Client: The target is the antitoxin SocA-like Panacea domain-containing protein from Haemophilus: MSEKIDSVLTFIILNYYKPSISVFRLIRIMFLAEWYSAIIQEETLSSSVWYRRNFGPDSDDVTKSLLNLKDIYLEQNNDELDGISMSVFRTNNLHYCNLSALERNIVSLAMKHAKEFDFIEFDNYIENLFPMKNTAINAEINLKDLAKHAP

The starting nanobody is: QVQLVESGGGLVQAGGSLRLSCAASGSSASFDTMGWYRQAPGKERELVAAISSSGATNYADSVKGRFTISRDNAKNTVYLQMNSLKPEDTAVYYCNFKEVYTRAVLLYVKSYWGKGTPVTVSS

Consultant: Every structure and binding change here is a computational prediction, not a measurement.

Client: Numbering the nanobody sequentially, does A56S weaken binding?

Consultant: Yes, it is predicted to. The binder's Ala56, in CDR2, rests against the target's Ala101 and Leu102. Serine adds a hydroxyl that may suit this nonpolar spot poorly, though the mutant has no reliable pose to check. The starting design remains the reference.

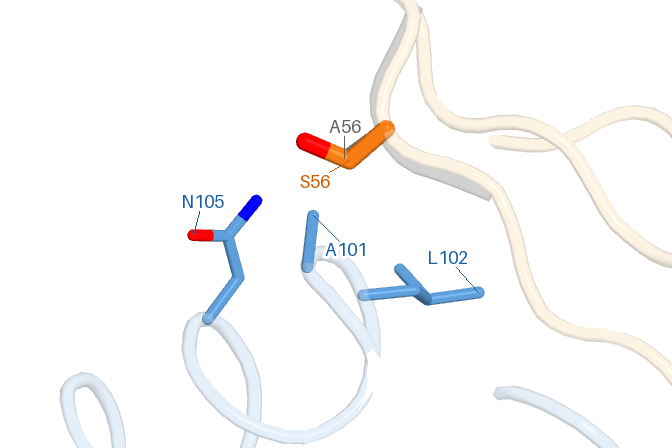
A56S on the reference pose, with the old side chain gray, the new one orange and the target's Ala101, Leu102 and Asn105 blue. Here and below, any dashes link polar atoms that lie close in one sampled model; some don't hold up in repeat predictions, and the text doesn't count them.

Client: True or false: a mutant with K98V, T102A and L107F is expected to bind about as well as the reference?

Consultant: False; its predicted binding is far worse. In the reference's CDR3, Lys98 forms a salt bridge with the target's Glu42, Thr102 grazes His113, and Leu107 nestles against Tyr36, Ile39, Ile40 and Leu109. Valine cannot form that bridge and phenylalanine may crowd the patch, but the effects cannot be separated.

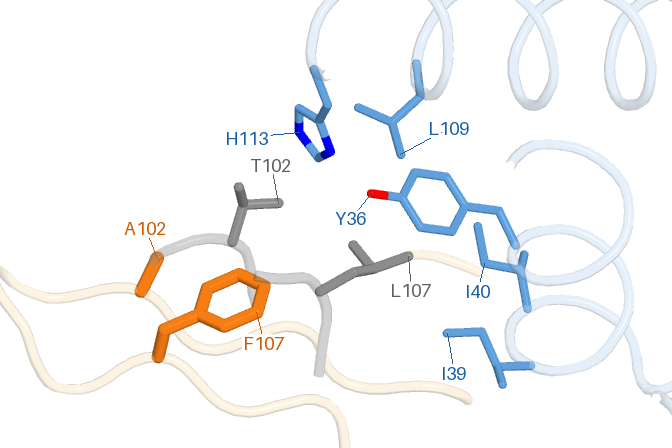
L107F and T102A on the reference pose, with target Tyr36, Ile39, Ile40, Leu109 and His113.

Client: How does R103L affect the bound state?

Consultant: It is strongly destabilised in the model. The binder's Arg103, in CDR3, has no lasting contact with the target, so contacts don't explain this.

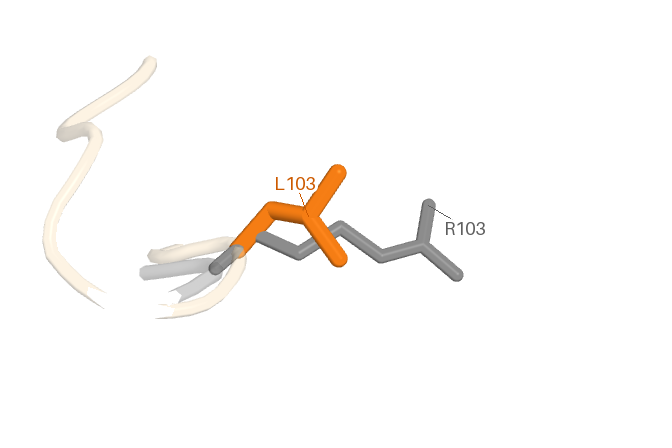
R103L, with no target residue near enough to draw.

Client: Do A56I, N58G and L106F together weaken binding?

Consultant: Yes, according to the prediction. The binder's Asn58, in CDR2, hydrogen-bonds to the target's Gln41 and Ser100, which glycine has no side chain to do. The other edits add bulk, at 56 by the target's Leu102 and at 106 in CDR3 by its Tyr125. Any could be responsible.

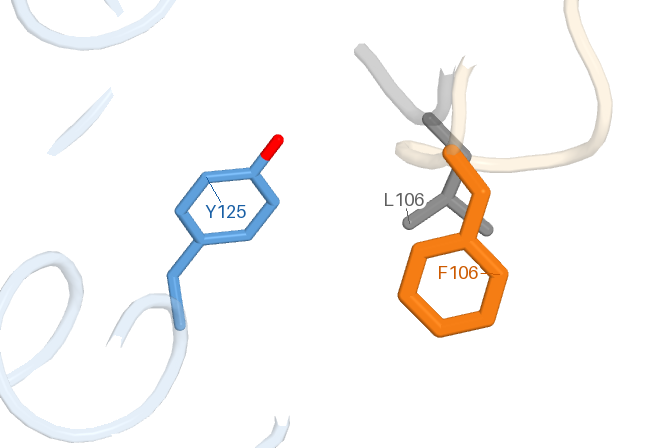
L106F on the reference pose, with target Tyr125.

Client: True or false: S52I, T57Y and L106V leave predicted binding about the same?

Consultant: False; it is much worse. In the binder's CDR2, Ser52 brushes the target's Leu102 and Asn105, while Thr57 hydrogen-bonds through its backbone to Ser100 and Leu102. Larger side chains might dislodge this stretch, although shortening the binder's Leu106 could also contribute.

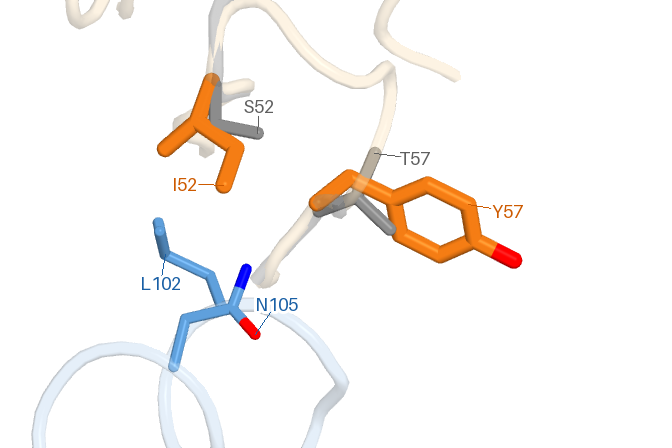
T57Y and S52I on the reference pose, with target Leu102 and Asn105.

Client: What do T102S, V105I and L106F do to the bound state?

Consultant: The model finds it greatly destabilised. Of these CDR3 residues, Val105 is the most engaged, touching the target's His113, Glu116, Phe117 and Tyr125. Isoleucine's extra carbon may not fit, but no trustworthy pose emerges and no edit is isolated.

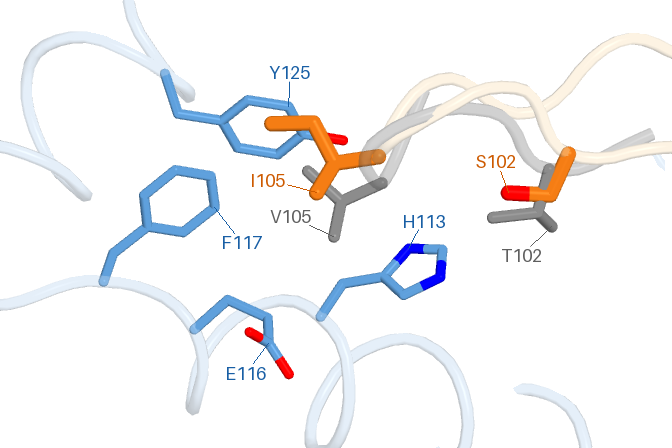
V105I and T102S, with target His113, Glu116, Phe117 and Tyr125.

Client: Does combining N58G, T102R and Y108R weaken binding?

Consultant: Yes, the computed drop is large. The binder again loses Asn58's hydrogen-bonding amide. CDR3 also gains two positive charges, one near the target's His113 and one at 108, where tyrosine has no regular contact. Their shares of the loss are unknown.

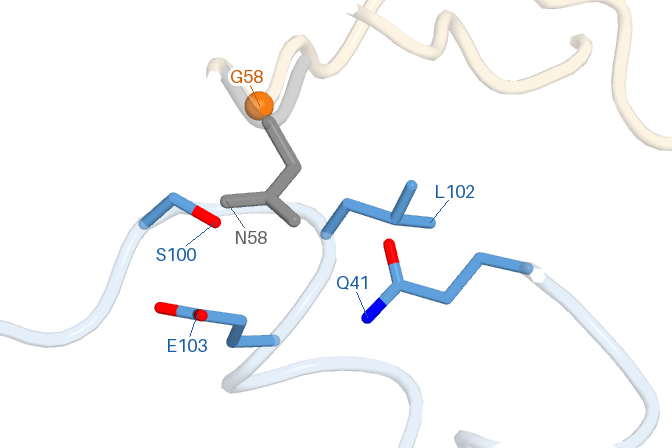
N58G on the reference pose, with target Gln41, Ser100, Leu102 and Glu103.

Client: True or false: the A56N mutant and the reference are predicted to bind about equally?

Consultant: False; the mutant does worse. Like serine, asparagine is larger and more polar than alanine. Both results suggest that the target's Ala101 and Leu102 prefer a small, nonpolar neighbour.

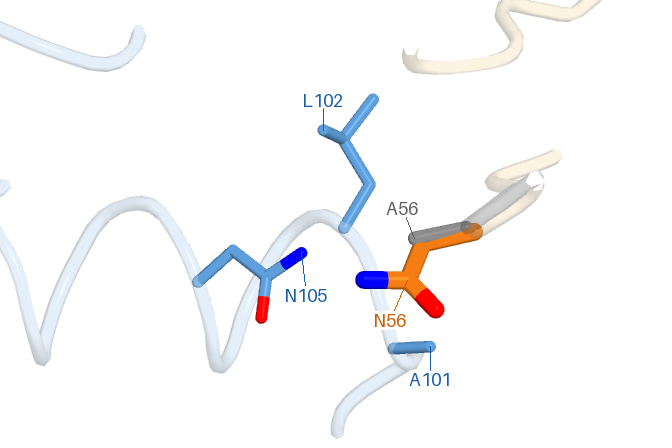
A56N on the reference pose, with target Ala101, Leu102 and Asn105.

Client: How would you characterise the bound state with T57W, N58R and K98M?

Consultant: Destabilised, in the prediction. Two bulky side chains enter the CDR2 stretch that hydrogen-bonds to the target's Ser100, and methionine lacks the charge to pair with its Glu42. Either change is a plausible cause.

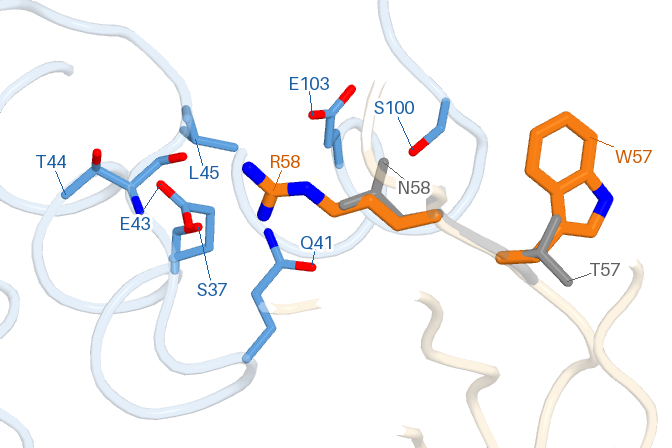
N58R and T57W on the reference pose, with target residues including Gln41, Glu43, Ser100 and Glu103.

Client: Does N58T weaken binding?

Consultant: Yes, predicted binding falls. Besides its hydrogen bonds to Gln41 and Ser100, the binder's Asn58 lies against the target's Leu102 and Glu103. Threonine is polar but shorter and branched, so it probably cannot reproduce that arrangement. Glycine and arginine, which also appear only in weaker mutants, fit this reading.

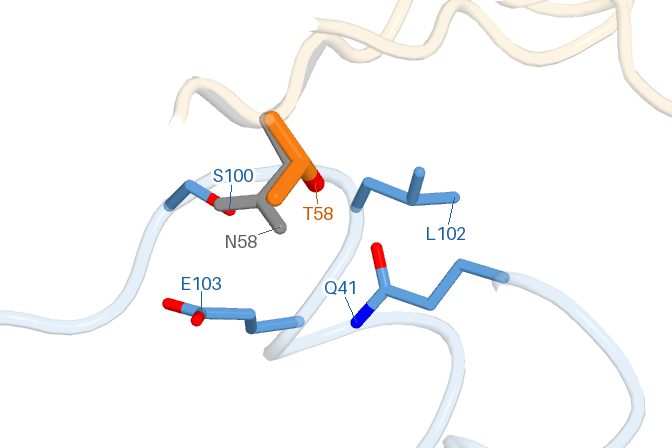
N58T on the reference pose, with target Gln41, Ser100, Leu102 and Glu103.

Client: True or false: S52D makes little difference to modelled binding?

Consultant: False; it gets worse. The binder's Ser52 only skims the target's Leu102 and Asn105, yet a larger side chain may lack room, and a charge is costly to bury beside leucine. Without a dependable pose, that remains inference.

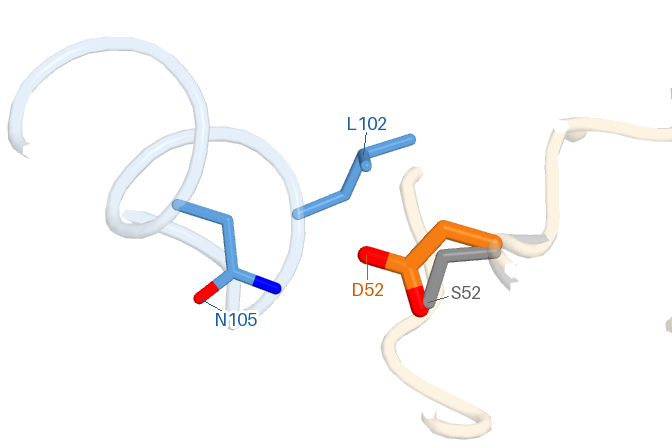
S52D on the reference pose, with target Leu102 and Asn105.

Client: What is the impact of A50I on the bound state?

Consultant: It is stabilised in the model. The binder's Ala50, in CDR2, hardly reaches the target's Leu102, whereas isoleucine presses against both Leu102 and Gln41, apparently filling spare space. The framework's Tyr37 also gains contact with the target's Glu42, although Lys98 loses its salt bridge there. This mutant becomes the reference.

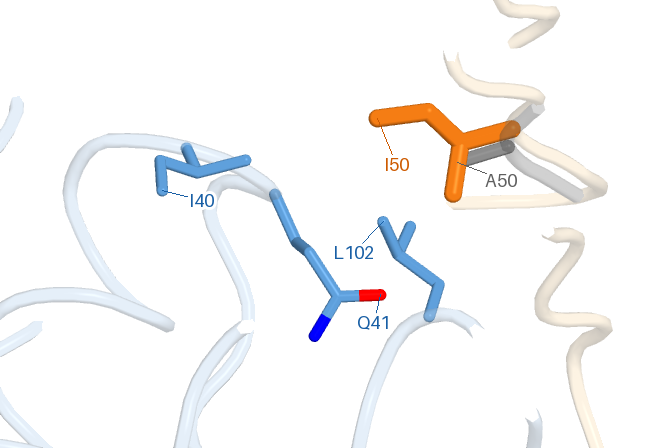
A50I, with target Ile40, Gln41 and Leu102.

Client: Do D32N, A104G and L106G weaken binding?

Consultant: No, they are predicted to strengthen it greatly. Contacts don't explain why. Binder positions 32, in CDR1, and 104, in CDR3, have no persistent contact before or after. Leu106 leans on the target's Tyr125 in this reference, but glycine scarcely meets it, and the framework's Leu47 loses touch with the target's Gln41. Glycines might let CDR3 bend more comfortably, or losing a negative charge might help. No edit earns individual credit, and all three join A50I in the new reference.

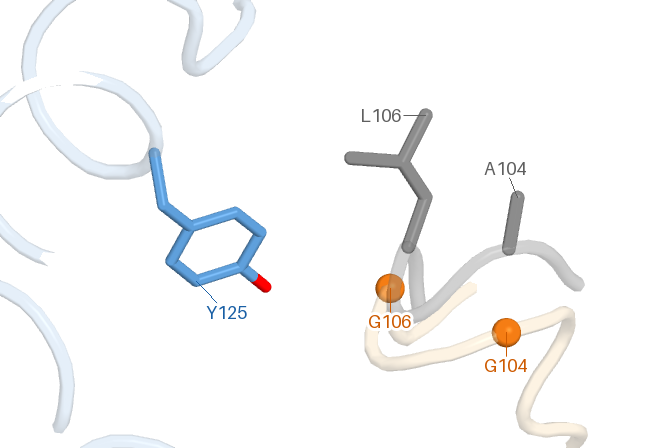
L106G and A104G, with target Tyr125.

Client: True or false: the L107E mutant is expected to match this reference?

Consultant: False; its predicted binding is far worse. The binder's Leu107 covers the target's hydrophobic Tyr36, Ile39, Ile40 and Leu109. Glutamate would probably have to shed water there with no compensating charge.

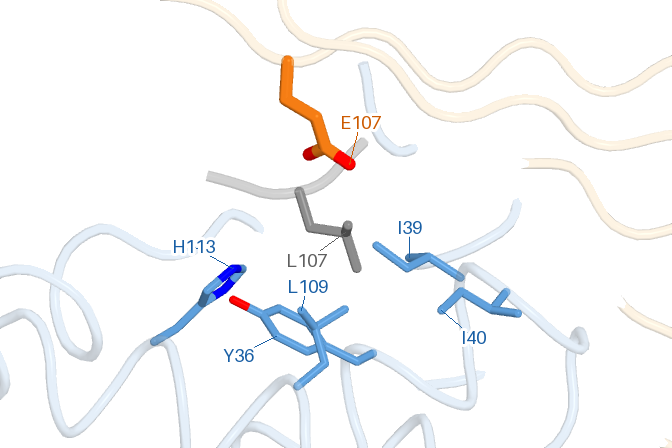
L107E on the reference pose, with target Tyr36, Ile39, Ile40, Leu109 and His113.

Client: How does N58T affect this reference's bound state?

Consultant: It is sharply destabilised in the prediction. The binder's Asn58 still hydrogen-bonds to the target's Gln41 and Ser100, and the threonine mutant cannot be placed with confidence. A loss in both backgrounds suggests that the amide's reach and shape matter.

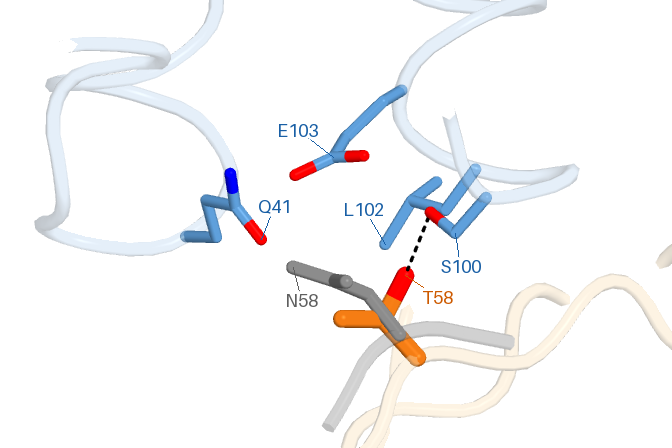
N58T, with target Gln41, Ser100, Leu102 and Glu103.

Client: Which design is best overall?

Consultant: The one carrying D32N, A50I, A104G and L106G. It is predicted to bind far better than the start, with moderate confidence in its interface, where the Lys98 salt bridge is present again.

Its sequence is: QVQLVESGGGLVQAGGSLRLSCAASGSSASFNTMGWYRQAPGKERELVAIISSSGATNYADSVKGRFTISRDNAKNTVYLQMNSLKPEDTAVYYCNFKEVYTRGVGLYVKSYWGKGTPVTVSS

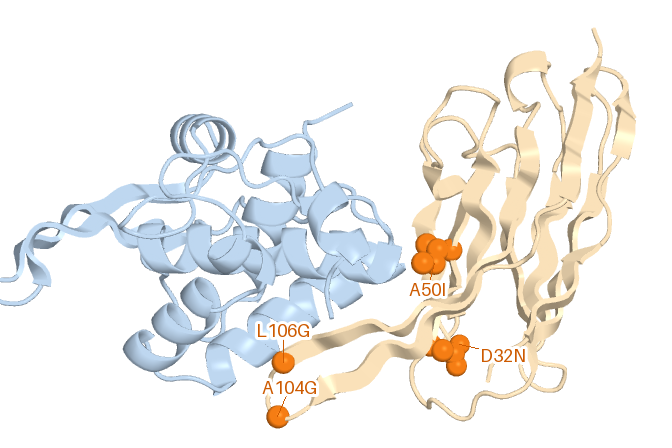
The final complex, with the target pale blue, the binder pale orange and side chains that differ from the start as orange spheres.

Client: What does this target want from a binder?

Consultant: The predictions favor hydrophobic packing with well-placed polar partners. In the binder's CDR2, they favor isoleucine at 50 against the target's Gln41 and Leu102, small residues at 52 and 56, and Asn58 bonding to Gln41 and Ser100, beside the backbone hydrogen bonds of Thr57.

In CDR3, they favor leucine at 107 on the target's Tyr36, Ile39, Ile40 and Leu109 patch. The best design also holds Val105 against the target's Phe117 and Val109 against Ile39, and surrounds Glu42 with the binder's positive Arg45 and Lys98 and aromatic Tyr37 and Trp113, though none of these is tested alone. Asn32, Gly104 and Gly106 are supported only as a set.

The predictions argue against negative charge at binder positions 52 and 107, larger polar residues at 56, replacing Asn58, and putting leucine in place of Arg103, despite its lack of steady contact.